Point mutations in a nanobody against ribosomal protein uL18

The target was the bacterial large ribosomal subunit protein uL18.

Target sequence: MKNKKLLKKELRKKRIRSKIQGSDKKPRLSVYRSSKHIYAQVINDSKSETLVSVNDREVKDEKKRSKMEIALESGKIIAQKAIKQKIHEVVFDRNGNKYHGRVKALAEGAREGGLKF

Starting nanobody, numbered sequentially: QVQLQESGGGLVQAGGSLRLSCATSTHLSSIQQMAWFRQAPGKEREFVAVLYILIGDTDYANSVKNRFTISRDNAKNTVYLQMNSLKPEDTAVYYCAAASRASGDYGPSDFDNWGQGTQVTVSS

Co-folded model of the target and the binder:
Amino acid sequence: MKNKKLLKKELRKKRIRSKIQGSDKKPRLSVYRSSKHIYAQVINDSKSETLVSVNDREVKDEKKRSKMEIALESGKIIAQKAIKQKIHEVVFDRNGNKYHGRVKALAEGAREGGLKF
Amino acid sequence: QVQLQESGGGLVQAGGSLRLSCATSTHLSSIQQMAWFRQAPGKEREFVAVLYILIGDTDYANSVKNRFTISRDNAKNTVYLQMNSLKPEDTAVYYCAAASRASGDYGPSDFDNWGQGTQVTVSS
């Protein structure tokens, strides 16, 4: 229990030291990846507020799609949600993941959907 | 490029209903936004309704809220505008439009492809 709280503090400090912070005018598009799933949020860091989010389960999968294809579509979905709320520009935060694979695919989908970053 | 063809326009009495159709040359899933605009004589083209294809959300001009409904049929690659409680002020040429990128600003310049238009005339 103590180690979990300490780890959360260290991850928060690491993000702050990396200078990836969003604002009212340019929120942060943060990507979370596990072995099976990918998630993203658009966050206003100055208000500690999630503006929109996407879970890869929101991708309508009527045929088998690869994890890469699901990530791409998730990017397009969060872009449409953000743009409907008048959010056109973001700062991309890969949360320590390499800019590659599913993380890259989500980012490319978000750009295709109209987000600038 | 996506080709769009409207149909379903015509003459209708005030208080009546009409459904416009917009057939697309491609699967709707390849389009980000579909919209209806209208243009009355001597006026600028104005936004009526939009459908965000991937998330299914819609938005409407205030003048048509609760009277008009935008919808789709994916099997037919067709978008519809159901117009109820029609008023003479709704008389216009109605245009279907498609965008390859989403925009929260529903101006004509935000849409890449346009149909030829269909006339709707509402008599008193």

All structures and binding outcomes here were computed, and none was measured in an assay.

1. I55Y replaced a CDR2 isoleucine that lay against the target's Ile77, Gln80 and Lys81 and made a backbone hydrogen bond to Gln80. The mutation was predicted to loosen binding greatly, so the starting design remained the reference. The mutant could not be placed reliably on the target, perhaps because the ring was too bulky for this stretch of helix.

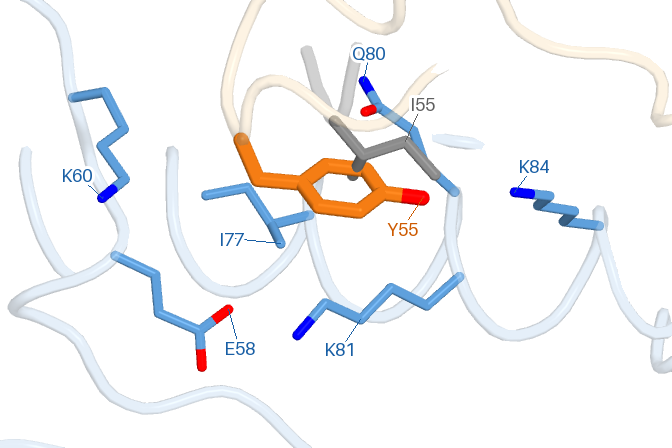
I55Y, with the old side chain gray, the new one orange and target residues, including Ile77, Gln80 and Lys81, blue. The close-ups each come from a single predicted structure, whose polar contacts are dashed; the discussion ignores those that don't recur across predictions.

2. I53V shortened a CDR2 residue that only grazed the target's Gln80. The mutant matched the reference in predicted binding and was not kept. Valine grazed Gln80 too, so the missing methyl group probably contributed little.

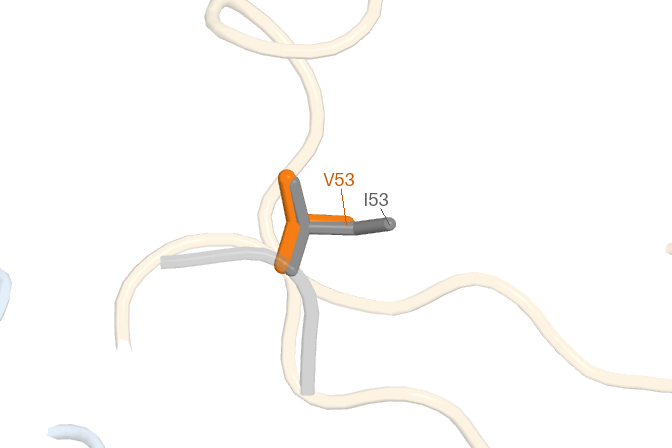
I53V, with no target residue near enough to draw.

3. Y52R removed a CDR2 tyrosine that rested against the target's Gln80 and Lys84. With arginine there, the target was expected to be held far more weakly, and Tyr52 stayed. No dependable binding mode emerged. The flat ring had probably supported those long target side chains in a way that flexible arginine could not.

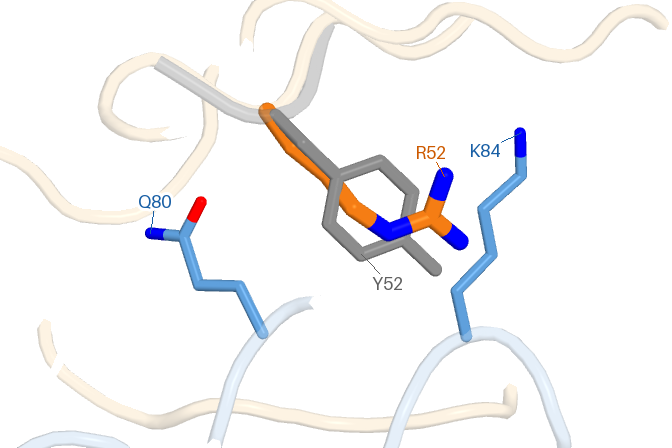
Y52R laid onto the reference pose, beside target Gln80 and Lys84.

4. Y52V swapped the same ring, with its Gln80 and Lys84 contacts, for a small branched side chain. The predicted effect was much weaker binding, and the mutation was dropped. The pose was again uncertain, suggesting that hydrophobicity without the ring's reach was not enough.

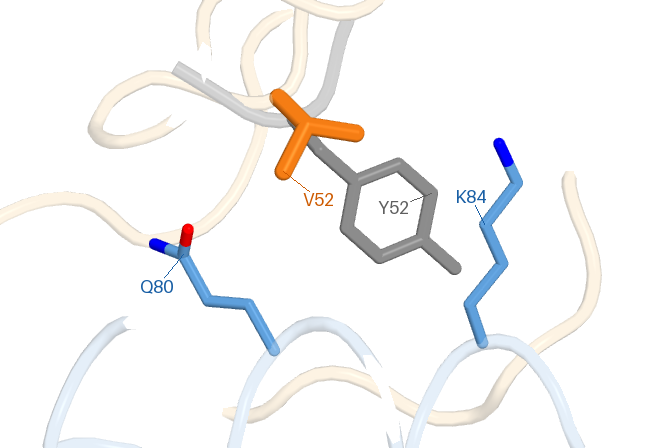
Y52V beside target Gln80 and Lys84.

5. Y52E put an acid where the tyrosine had met the target's Gln80 and Lys84. In predicted binding, this was a major setback, and the reference stood. Glutamate might have paired with Lys84, but no trustworthy complex was found. With basic, aliphatic and acidic replacements all faring badly, the common problem seemed to be losing the aromatic surface.

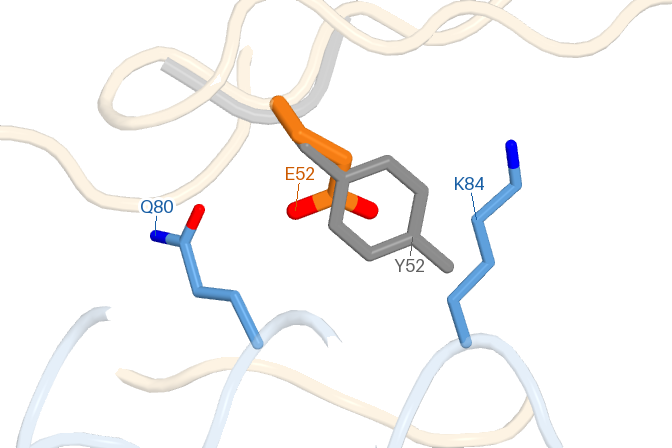
Y52E laid onto the reference pose, beside target Gln80 and Lys84.

6. S29R lengthened a CDR1 residue that had no consistent contact with the target. The mutation tightened modelled binding, and this mutant became the reference. Arg29 formed a salt bridge with the target's Glu73, which apparently outweighed any repulsion from the target's nearby Arg65.

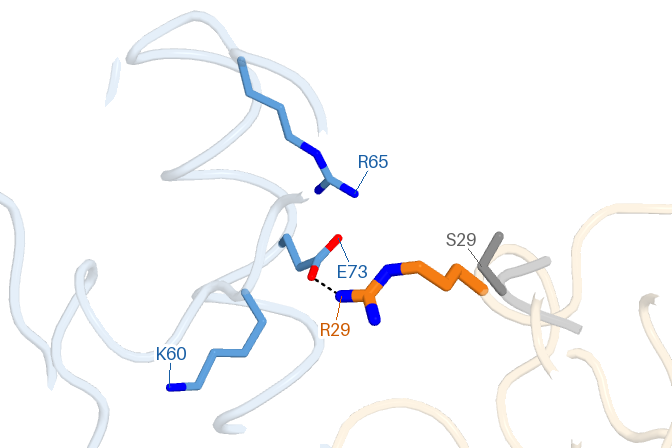
S29R with target Lys60, Arg65 and Glu73.

7. L54R changed a CDR2 leucine that nestled against the target's Glu73, Lys76, Ile77 and Gln80, with its backbone hydrogen-bonded to Gln80. The reference was by far the better predicted binder and was retained. The mutant had no reliable pose. A charged group probably suited this site poorly, since Ile77 and the carbon stems of its neighbors offered a largely nonpolar surface.

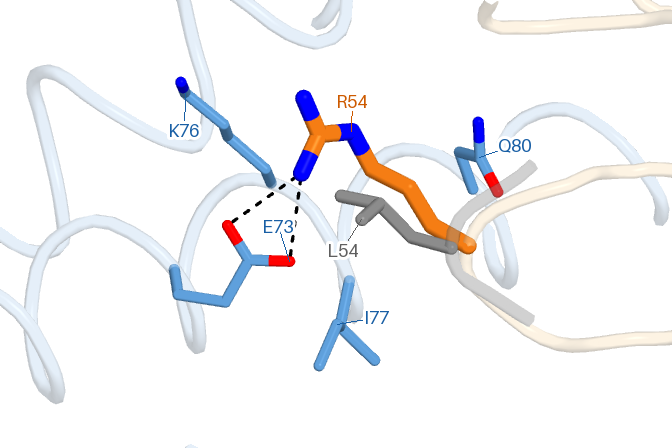
L54R with target Glu73, Lys76, Ile77 and Gln80.

8. G104T added a side chain to a CDR3 glycine whose backbone hydrogen-bonded to the target's Lys86. The target was predicted to be held more weakly, so glycine stayed. Thr104 touched the target's Lys84 but lacked the Lys86 bond, and the nanobody's Arg101 lost a hydrogen bond to the backbone of target Arg111. The branched side chain may have nudged the loop out of position.

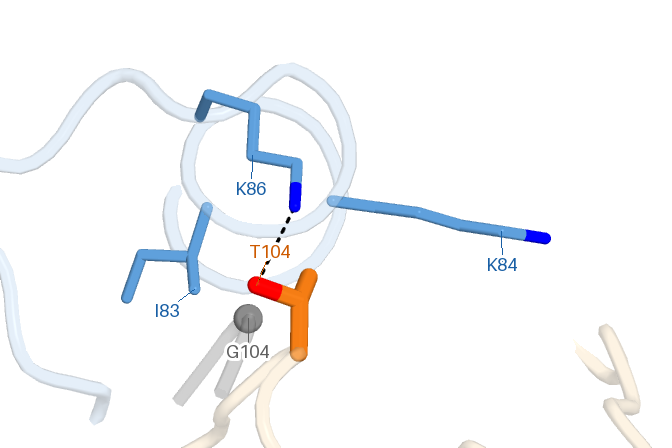
G104T with target Ile83, Lys84 and Lys86.

9. L54Q put a neutral amide in place of the leucine touching the target's Glu73, Lys76, Ile77 and Gln80. The computed effect was weaker binding, and leucine was retained. Gln54 preserved the backbone bond and the packing except at Glu73, while the bond from nanobody Arg101 to target Arg111 disappeared. Together with L54R, this pointed to a preference for a nonpolar side chain.

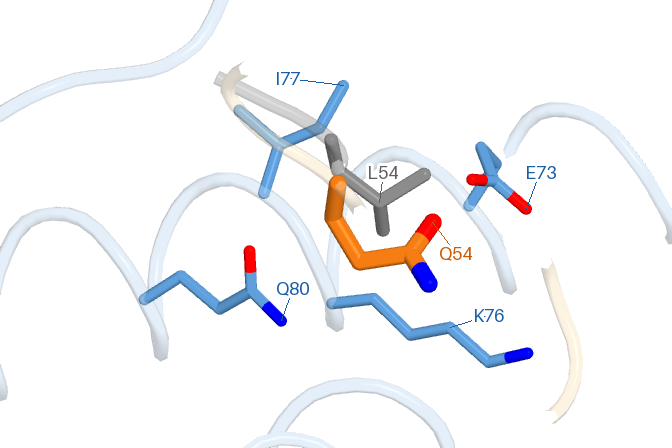
L54Q with target Glu73, Lys76, Ile77 and Gln80.

10. G107R replaced a CDR3 glycine that had no lasting contact with the target. This was an improvement in predicted binding, and it joined S29R in the reference. Arg107 made no lasting contact either, so the contacts did not explain the gain. Giving up glycine might have stiffened the loop, but that was only a guess.

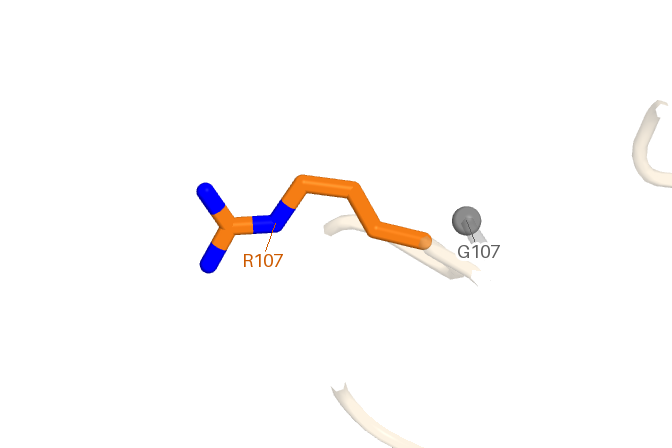
G107R, with no target residue within drawing range.

11. I53W put a large aromatic at the CDR2 position that just brushed the target's Gln80. The mutation left predicted binding about the same and was not adopted. Tryptophan also only brushed Gln80. Since both smaller and larger residues were tolerated, this side chain probably lay mostly outside the interface.

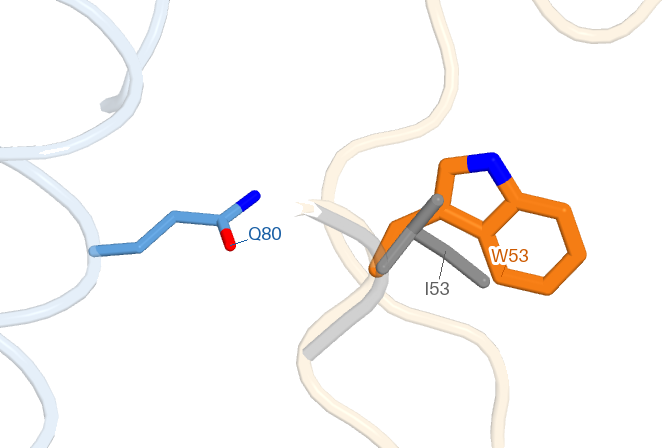
I53W near target Gln80.

12. Q32L removed a CDR1 glutamine that hydrogen-bonded to the target's Gln80, with both side chain and backbone involved. The mutant roughly equalled the reference in modelled binding, and glutamine stayed. Leu32 leaned against the target's Gln80 and Gly113. Elsewhere in the nanobody, Gln33 gained a hydrogen bond to Gln80, while Leu54 lost its backbone bond to Gln80 and its packing with Glu73 and Gln80. The gains and losses seemed to cancel.

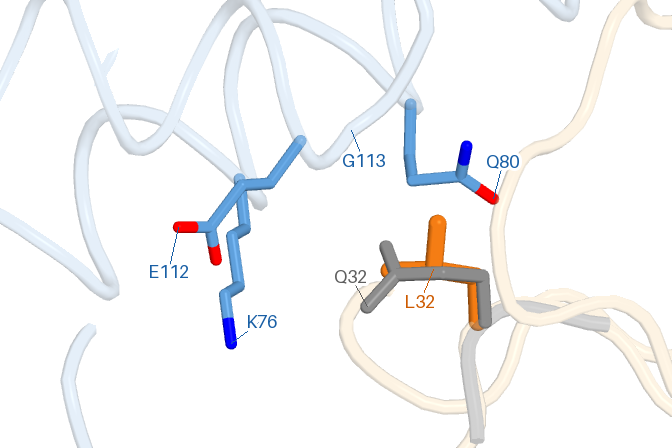
Q32L with target Lys76, Gln80, Glu112 and Gly113.

13. G104S gave a small hydroxyl side chain to the glycine whose backbone bonded to the target's Lys86. The target was expected to be held more tightly, and the mutation entered the reference. Ser104 kept that bond, settled against the target's Ile83 and Lys86, and hydrogen-bonded to its His88. Unlike threonine, unbranched serine apparently fitted without disturbing the loop.

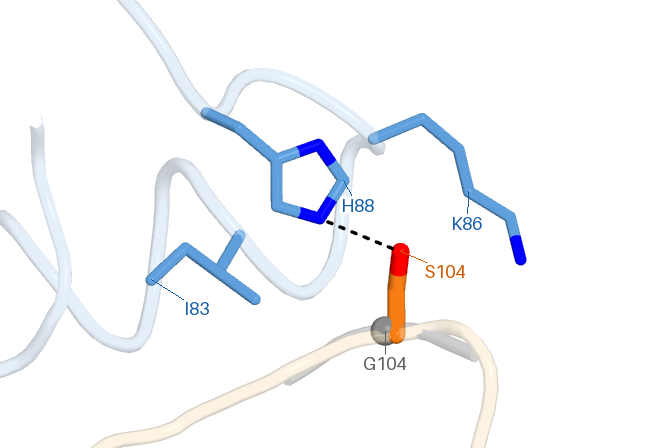
G104S with target Ile83, Lys86 and His88.

14. S104L replaced that serine, which contacted the target's Ile83, Lys86 and His88, with a larger hydrophobe. The expected effect was far weaker binding, so serine stayed. Leu104 touched the same residues and kept the Lys86 backbone bond, but could not hydrogen-bond to His88. The nanobody's Tyr52 gained contact with target Ile83, and its Leu54 lost contact with target Glu73. Losing the hydroxyl alone seemed insufficient as an explanation, since glycine had none, so the extra bulk probably shifted the fit.

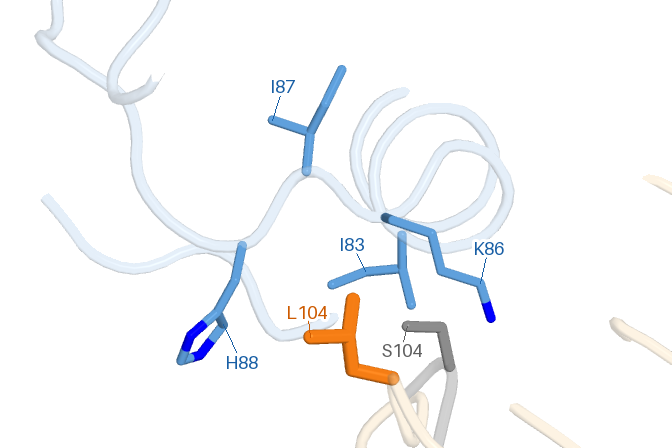
S104L with target Ile83, Lys86, Ile87 and His88.

15. Q33L changed a CDR1 glutamine with no persistent target contact in the reference. For predicted binding, this was a neutral change, and it was left out. Leu33 also stayed clear of the target. The nanobody's Ala102 picked up contact with target Gln80 while its Gln32 lost contact with target Gly113, apparently an even trade.

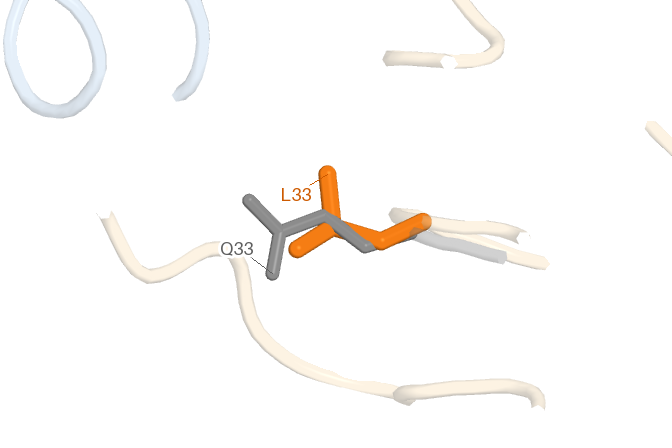
Q33L, with no target residue close enough to show.

The best design carried S29R, G104S and G107R. It was predicted to bind far better than the starting nanobody, with a confidently modelled interface.

Final sequence: QVQLQESGGGLVQAGGSLRLSCATSTHLRSIQQMAWFRQAPGKEREFVAVLYILIGDTDYANSVKNRFTISRDNAKNTVYLQMNSLKPEDTAVYYCAAASRASSDYRPSDFDNWGQGTQVTVSS

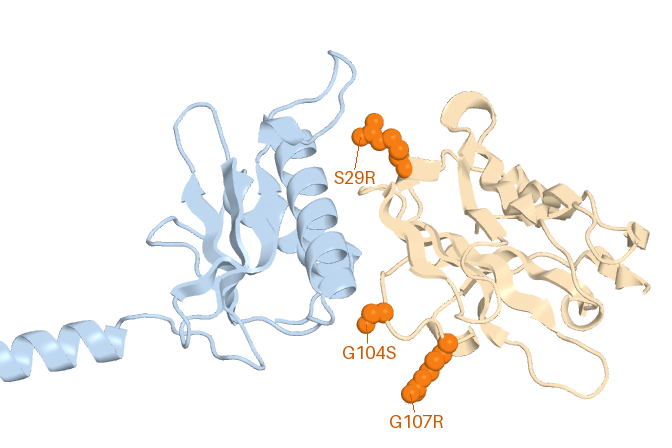
The final complex, with the target pale blue, the nanobody pale orange and the mutated side chains as orange spheres.

Against uL18, the predictions favored a nanobody whose CDR2 covered the helix around target Gln80, using aromatic Tyr52 beside Lys84 and aliphatic Leu54 and Ile55 beside Ile77. In CDR1, they favored an arginine at 29 to reach target Glu73, while Gln32 bonded to Gln80 but was replaceable by leucine. In CDR3, Arg101 and Ala102 met the target's Gly114 and Gly113, and position 104 did best with a small, unbranched hydroxyl near His88. Arginine at 107 was also favored, for no evident structural reason, and positions 33 and 53 tolerated the substitutions tried. The predictions argued against giving up the ring at 52, or placing polar or charged residues at 54, a bulky aromatic at 55, or branched side chains at 104.